# Nanobody substitutions against a ribonuclease P protein

The target is the ribonuclease P protein component from an Opitutae bacterium.

Target sequence: MRLRKSWEFKSVKKKGVKHMGSNFWLQIAFDNEDKQIPKLGIITSRRFGNAVNRNKSKRLIREIFRKNIKSFPMGSKSVFIPKPKMLLKSFKSIEREILAAVSNTISK

Starting nanobody, numbered sequentially rather than by an antibody scheme: QVQLVESGGGLVQAGGSLRLSCAASGFTDPIAYAAWYRQAPGKEREWVAAIKWDTGEAKYADSVKGRFTISRDNAKNTVYLQMNSLKPEDTAVYYCYVVSYDEYWGQGTQVTVSA

Modelled complex:
């Protein structure tokens, strides 16, 4: 369920549809030849904050993804770049924003 | 506890058919996706087919399209792979993969296709 290799992240950056949210950036790419189970990538930088907060943001997004994986399209590769202010919001608020972003990308 | 029990593998002649089953039990969250992967000796594990549990939408690797069919039975929490027109190249260990909140792998079942 997770993107692991550098080339996977680069592929999504190159091919993905971008979505700018208030609490995160999102890029979603589809592989027309191999429509596997949805996969998740998360990019945080030292500019985000300390390691504790970077790990908290990753855990939040992973939990939302796991809980809502049926809402992510088959063959999708979703890369999230969280903004620090995301940690000031409730789980439900971020969950709602993520699902709306995914839905908007699909309906295009 | 979550269990995946695979069955239906075996030895078959080229052109023949097999049906693989993967019975899933012990899940506390609804199943979201199921898939079949395979691994031939000395090769990397490759994706074969996947199904979205709620809709039944299915997708296939190009190498198996038109020959293999993935399906599921909601009542039995079981995913199937119907394999027709089997070729020696289909010889591999086939793995069930099921996703709910977490992801789970079966132990694998051997499929051997002789000429």
């Amino acid at each position: 369920m997770r993107l692991r290799k550098s080339w996977e992240f680069k592929s999504v950056k190159k091919k993905g549809v971008k979505h700018m949210g208030s609490n995160f950036w999102l890029q979603i790419a589809f592989d027309n030849e191999d429509k596997q189970i949805p996969k998740l990538g998360i990019i945080t930088s030292r500019r985000f904050g300390n390691a504790v907060n970077r790990n908290k943001s990753k855990r939040l997004i992973r939990e939302i993804f796991r809980k809502n994986i049926k809402s992510f399209p088959m063959g999708s590769k979703s890369v999230f770049i969280p903004k620090p202010k995301m940690l000031l919001k409730s789980f439900k608020s971020i969950e709602r924003e993520i699902l709306a972003a995914v839905s908007n990308t699909i309906s295009k | 506890q979550v269990q995946l029990v695979e069955s239906g593998g075996g030895l078959v002649q080229a052109g023949g058919s097999l049906r693989l089953s993967c019975a899933a039990s012990g899940f506390t969250d609804p199943i979201a996706y199921a898939a079949w992967y395979r691994q031939a000796p000395g090769k990397e594990r490759e994706w074969v087919a996947a199904i979205k549990w709620d809709t039944g939408e299915a997708k296939y690797a190009d190498s198996v399209k038109g020959r293999f069919t993935i399906s599921r039975d909601n009542a039995k929490n079981t995913v199937y792979l119907q394999m027709n027109s089997l070729k020696p190249e289909d010889t591999a260990v086939y793995y069930c993969y099921v996703v709910s909140y977490d992801e789970y792998w079966g132990q694998g079942t051997q499929v051997t296709v002789s000429a």

Every structure and every effect on binding described here is computed, not measured.

## Ala32Leu + Tyr33Asp

In the binder's CDR1, Ala32 rests against target Lys70, while Tyr33 lies among target Ile37, Pro38, Ile69 and Met74 and hydrogen-bonds to the Phe72 backbone. The predicted verdict on binding: much worse.

The mutant cannot be placed reliably, and the starting design remains the current lead. A carboxylate probably suits that hydrophobic patch poorly, though the larger leucine may contribute.

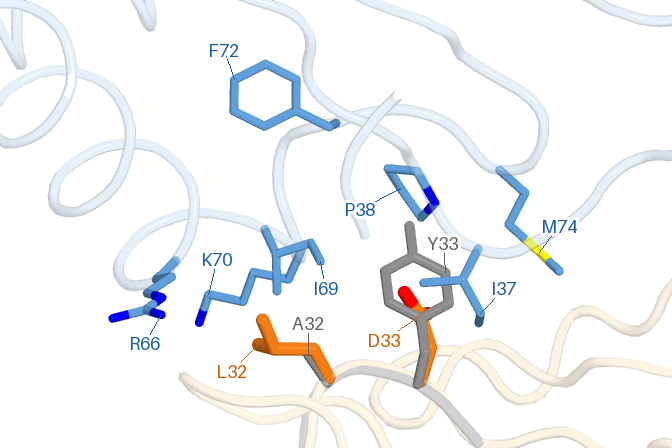
Ala32Leu + Tyr33Asp overlaid on the earlier pose, with old side chains gray, new ones orange, and target residues, including Ile37, Ile69 and Lys70, blue. Here and below, any dashes link polar atoms that lie close in one sampled model; the text counts only contacts that most of the models share.

## Lys52Tyr + Tyr97Arg

Lys52 in CDR2 hydrogen-bonds to the backbone of target Lys70 and leans on Met74; Tyr97 in CDR3 contacts target Ile37. What this mutant does to predicted binding, relative to the current lead, is reduce it sharply.

No convincing complex emerges. Losing the lysine's hydrogen bond is a plausible cause, but neither substitution is tested alone.

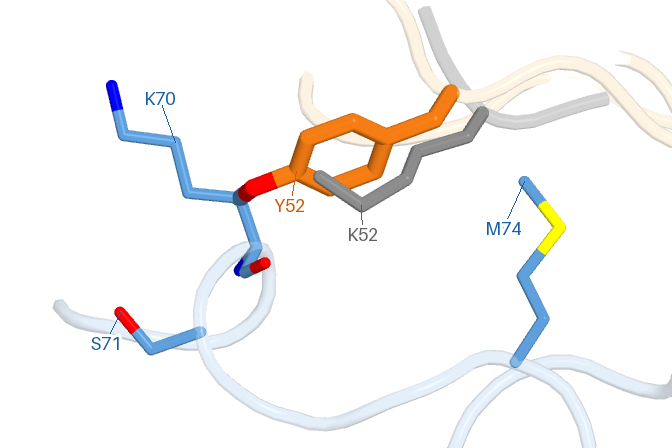
Lys52Tyr beside target Lys70, Ser71 and Met74.

## Asp102Tyr

Asp102 in CDR3 only grazes target Arg66. What Asp102Tyr does, basically, is boost predicted binding, and this mutant becomes the current lead.

The tyrosine also just brushes Arg66, while binder Val99 picks up target Ile37. The benefit may be indirect, through a shift in how CDR3 sits.

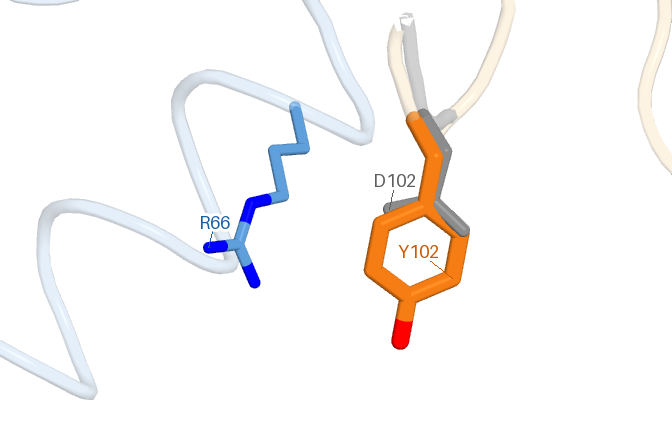
Asp102Tyr beside target Arg66.

## Tyr33Arg + Tyr101Leu

Binder Tyr33 occupies the hydrophobic patch, and Tyr101 in CDR3 lies against Arg66 and Lys67 on a target helix. When it comes to this pair, modelled binding gets far worse.

There is no dependable pose to inspect. Two aromatic rings go at once, and either loss could be responsible.

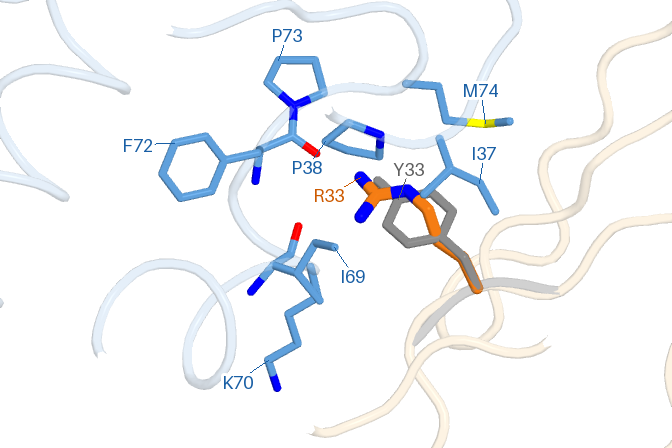
Tyr33Arg overlaid on the earlier pose, near target Ile37, Pro38, Ile69 and Met74.

## Tyr101Trp

Here only binder Tyr101, the ring against target Arg66 and Lys67, changes. The computed verdict for tryptophan: binding is greatly weakened.

The nanobody has no well-defined placement. Aromatic character alone seems insufficient here; the indole may be too bulky to lie along those long side chains.

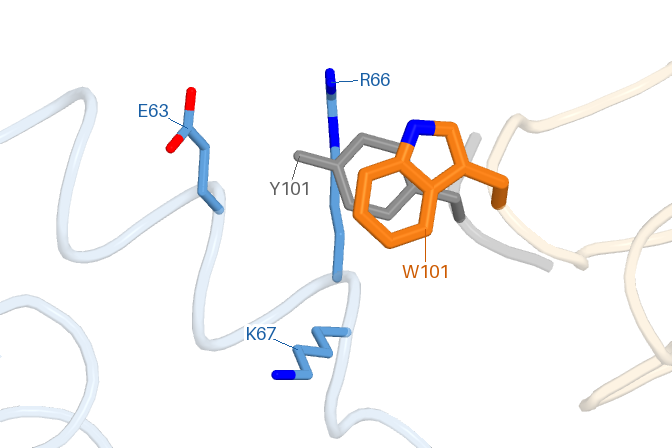
Tyr101Trp with target Glu63, Arg66 and Lys67.

## Tyr33Trp

Binder Tyr33 combines hydrophobic packing with a hydrogen bond to the target's Phe72 backbone. What tryptophan does to expected binding, compared with the current lead, is cut it severely.

The pose becomes uncertain. Tryptophan keeps a ring but is larger and lacks the hydroxyl, suggesting that the site depends on tyrosine's shape, its hydrogen bond, or both.

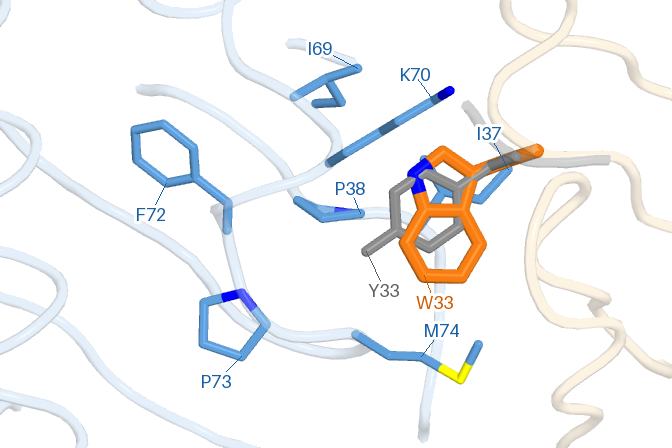
Tyr33Trp among target Ile37, Pro38, Ile69, Phe72 and Met74.

## Ala50Asp + Lys59Ile

In CDR2, Ala50 sits just within reach of target Lys35, Ile37 and Met74, and Lys59 lies against target Lys35 and Met74. Basically, these substitutions reduce predicted binding by a wide margin.

No trustworthy contacts can be read. Aspartate may bring charge too close to nonpolar side chains, or the branched isoleucine may fit badly.

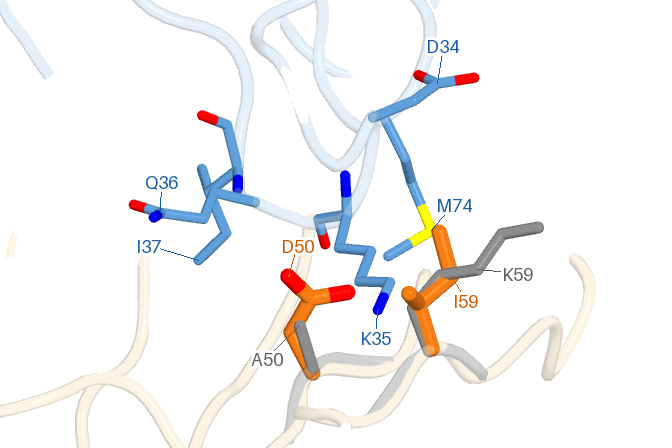
Ala50Asp + Lys59Ile overlaid on the earlier pose, near target Lys35, Ile37 and Met74.

## Tyr33Glu

Glutamate now replaces the binder ring that sits among target Ile37, Pro38, Ile69 and Met74. With Tyr33Glu, computed binding gets much weaker.

The model settles on no clear arrangement. Although the nearby target helix carries several positive charges, this spot is largely nonpolar, and glutamate presumably sheds water there without replacing the ring's packing.

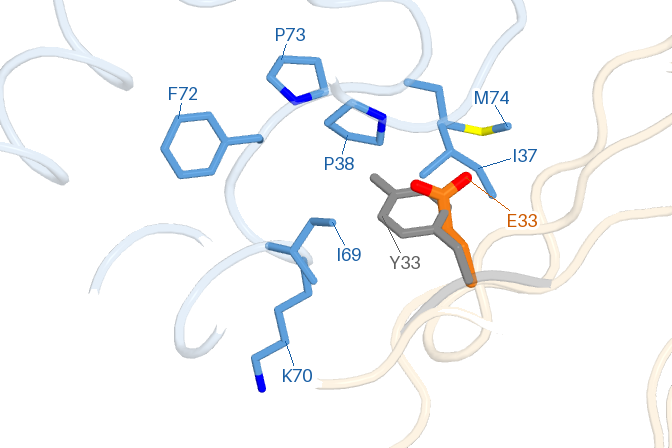
Tyr33Glu overlaid on the earlier pose, near target Ile37, Ile69, Phe72 and Met74.

## Tyr97Val + Val99Leu

Both CDR3 residues contact target Ile37, and Val99 also reaches target Met1 and Ile69. The verdict on predicted binding: worse.

Val97 now scarcely reaches Ile37. Leu99 keeps both isoleucines but loses Met1, which meets binder Glu103 instead. Thinner hydrophobic packing could explain the decline, with either substitution contributing.

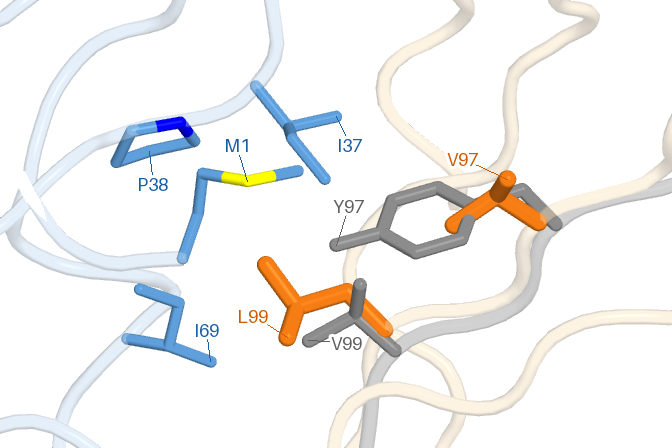
Tyr97Val + Val99Leu with target Met1, Ile37, Pro38 and Ile69.

## Ala32Phe + Tyr97Thr

In the current lead, Ala32 only skims target Ile69 and Lys70, while Tyr97 rests on target Ile37. What this mutant does to modelled binding is lower it drastically.

Its position on the target is unresolved. Phenylalanine might crowd the target helix, and threonine might be too short to reach Ile37; the two effects cannot be separated.

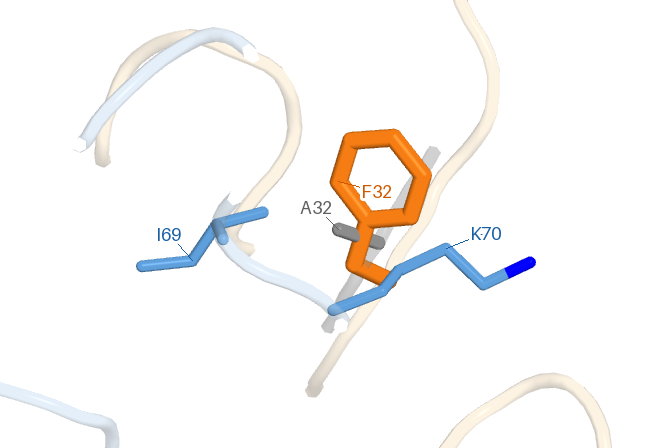
Ala32Phe beside target Ile69 and Lys70.

## Glu103Trp

Glu103 in CDR3 hydrogen-bonds to the backbone of target Met1. What Glu103Trp does, put simply, is weaken predicted binding a great deal.

No reliable pose is found. Tryptophan cannot accept a hydrogen bond as the carboxylate can, and its bulk may be awkward beside the target's amino terminus.

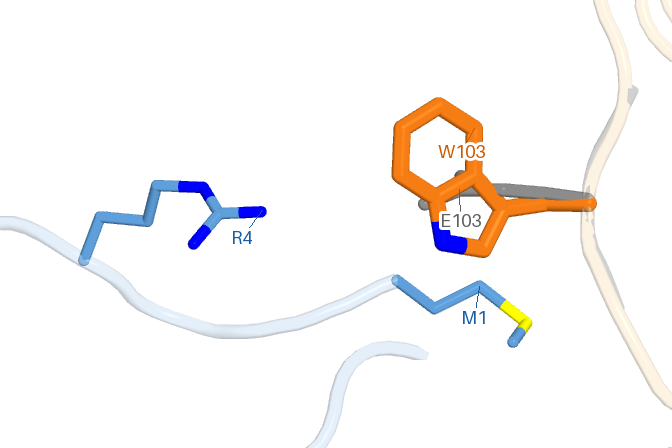
Glu103Trp overlaid on the earlier pose, near target Met1 and Arg4.

## Val99Asn + Ser100Asp

In CDR3, Val99 nestles against target Met1, Ile37 and Ile69, while Ser100 lightly touches target Arg66 and Ile69. As for this pair, binding is expected to get worse.

Asn99 keeps only a glancing contact with Ile69, although binder Tyr97 gains Met1. Asp100 stays peripheral and forms no salt bridge with Arg66. The likeliest cost is the loss of valine's nonpolar packing, though that substitution is not isolated.

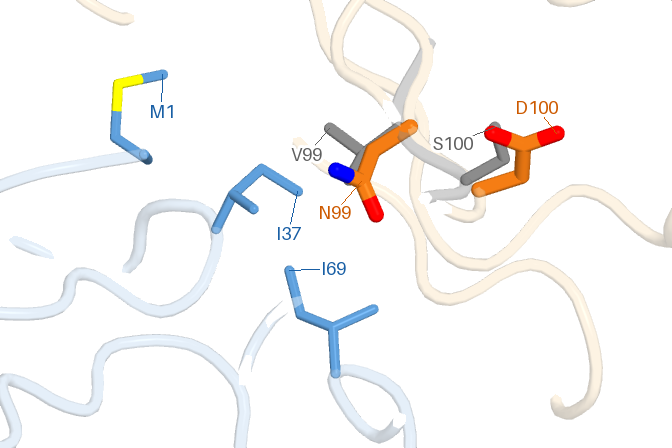
Val99Asn + Ser100Asp with target Met1, Ile37 and Ile69.

## Tyr33Arg + Tyr97Phe

Both binder tyrosines touch target Ile37, and Tyr33 also covers the rest of the hydrophobic patch. The computed verdict: binding is far poorer.

The complex is too uncertain to interpret. Tyr97Phe removes only a hydroxyl, so suspicion falls on Arg33, in keeping with the other mutants that replace Tyr33.

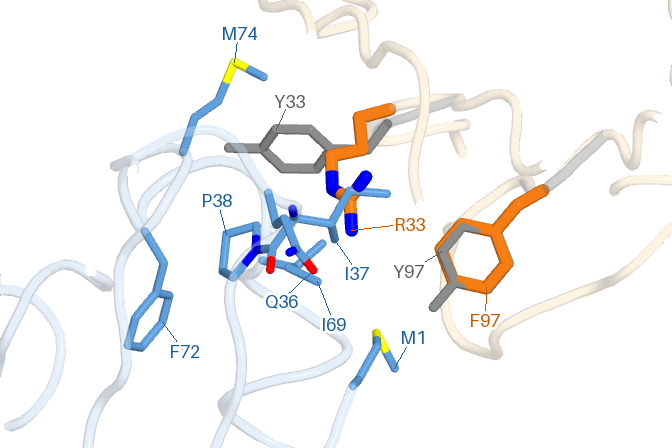
Tyr33Arg + Tyr97Phe overlaid on the earlier pose, near target Met1, Ile37, Ile69 and Met74.

## Ala50Met

Binder Ala50 makes only marginal contact with target Lys35, Ile37 and Met74. What methionine does to predicted binding, relative to the current lead, is reduce it steeply.

Met50 does press against target Gln36, Ile37 and Met74, while binder Val99 loses target Met1. These contacts hardly explain so large a drop; perhaps the longer side chain wedges the surfaces out of register.

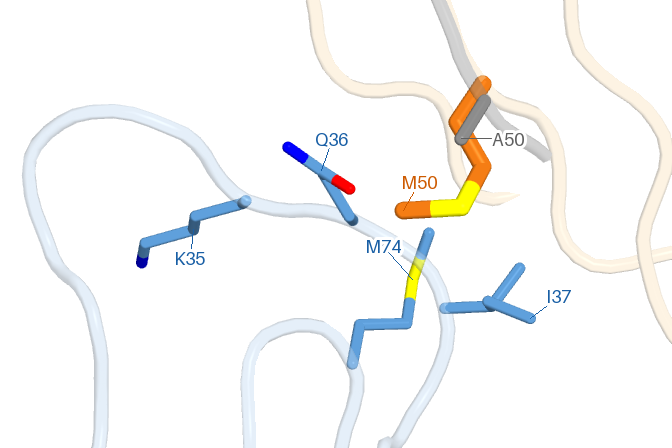
Ala50Met among target Lys35, Gln36, Ile37 and Met74.

## Lys59Gly + Tyr97Arg

Binder Lys59 lies along target Lys35 and Met74, and binder Tyr97 against target Ile37. What the pair does, basically, is improve predicted binding. It joins Asp102Tyr in the current lead.

Both new residues make only faint contact, Gly59 with target Lys35 and Met74, and Arg97 with target Met1 and Ile37. The gains appear elsewhere: binder Ala35 meets target Ile37, binder Ala50 meets target Gln36, and framework Lys65 forms a salt bridge with target Glu33.

Removing a long, positive side chain beside target Lys35 may let this face settle closer, but neither substitution can take sole credit. Since Tyr97Arg also accompanies Lys52Tyr in a much poorer mutant, its partner substitution or the background apparently matters.

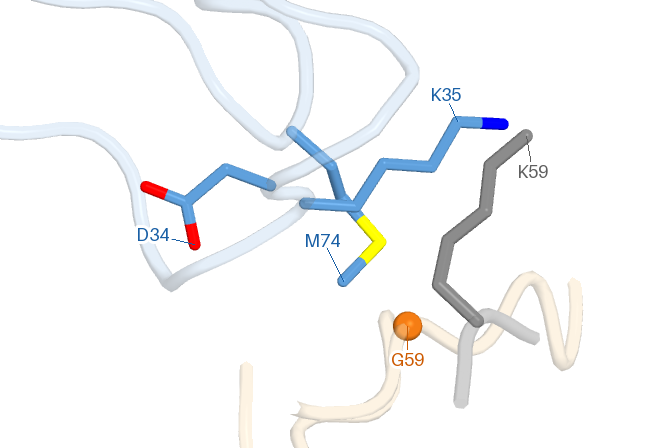
Lys59Gly beside target Asp34, Lys35 and Met74.

## Lys52Arg + Gly59Thr

Binder Lys52 holds the backbone of target Lys70 and touches Met74, while binder Gly59 hardly meets target Lys35 and Met74. When it comes to these substitutions, modelled binding gets worse.

Arg52 keeps the lysine's contacts and adds packing against Lys70. Thr59 contacts Lys35 and Met74 and hydrogen-bonds to the Lys35 backbone. However, binder Ala50 loses target Gln36 and binder Lys65 loses its salt bridge, so the local gains may come at the expense of the overall fit.

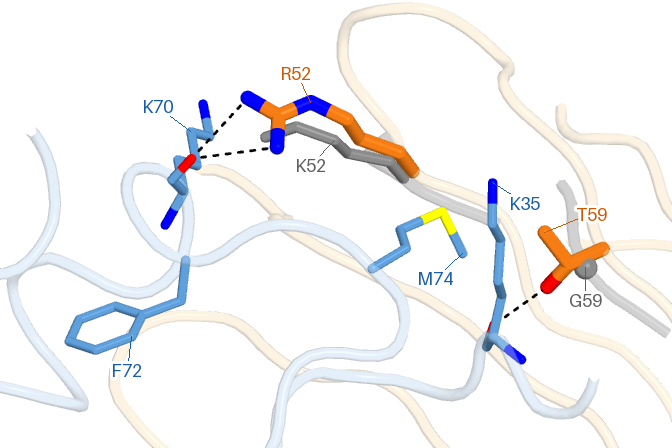
Lys52Arg + Gly59Thr with target Lys35, Lys70, Phe72 and Met74.

## Ile51Met + Glu103Met

Ile51 in CDR2 grazes target Met74, and in the current lead Glu103 only brushes target Met1. The predicted verdict for the two methionines: weaker binding.

Met51 remains marginal, while Met103 gains packing against target Met1, so the contacts do not explain the loss. Removing a charge near the target's amino terminus, or disturbing CDR2 internally, might be responsible.

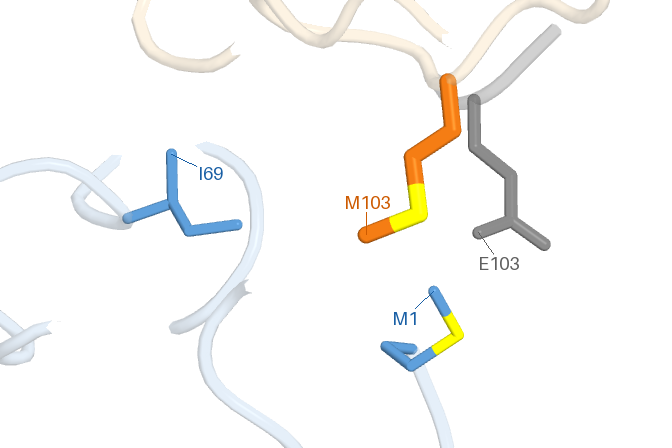
Glu103Met near target Met1 and Ile69.

## Lys59Gly + Tyr97Arg + Asp102Tyr in the complex

The best design overall carries these three substitutions. It is predicted to bind far better than the starting nanobody, with moderate confidence in the modelled interface.

Final sequence: QVQLVESGGGLVQAGGSLRLSCAASGFTDPIAYAAWYRQAPGKEREWVAAIKWDTGEAGYADSVKGRFTISRDNAKNTVYLQMNSLKPEDTAVYYCRVVSYYEYWGQGTQVTVSA

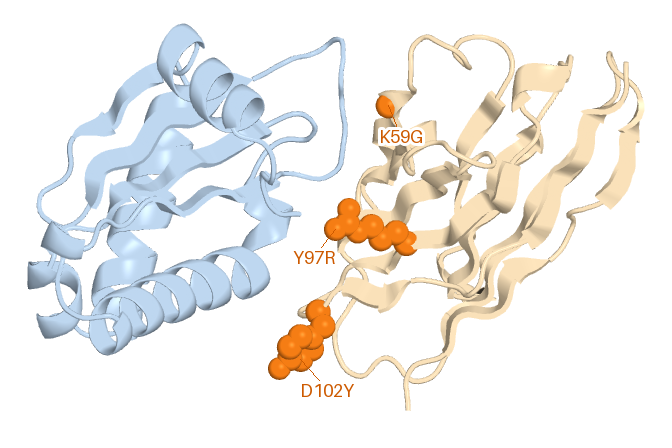
The whole final complex, with the target pale blue, the binder pale orange, and Lys59Gly, Tyr97Arg and Asp102Tyr marked by orange spheres.

## What this target wants from a binder

The predictions most consistently favor tyrosine at binder position 33, covering target Ile37, Pro38, Ile69 and Met74 and bonding to the Phe72 backbone. They also favor keeping Tyr101 against target Arg66 and Lys67, Lys52 at the target's Lys70 backbone, and a compact, nonpolar Val99. Framework Trp47, never varied, lies along target Asp34, Lys35 and Gln36.

Complementary charges surround this core in the final model: binder Glu44, Glu57 and Lys65 pair with target Lys5, Lys35 and Glu33, respectively. Small residues are preferred facing the target loop around Gln36, namely Ala50 and, in combination with Arg97, Gly59. At the edge, tyrosine is favored over aspartate at binder position 102.

The predictions argue against charge or a larger ring at binder position 33, tryptophan at 101 or 103, and bulk at 50. Extra contacts at one side chain are a poor guide here, because they can come with lost contacts elsewhere and weaker predicted binding.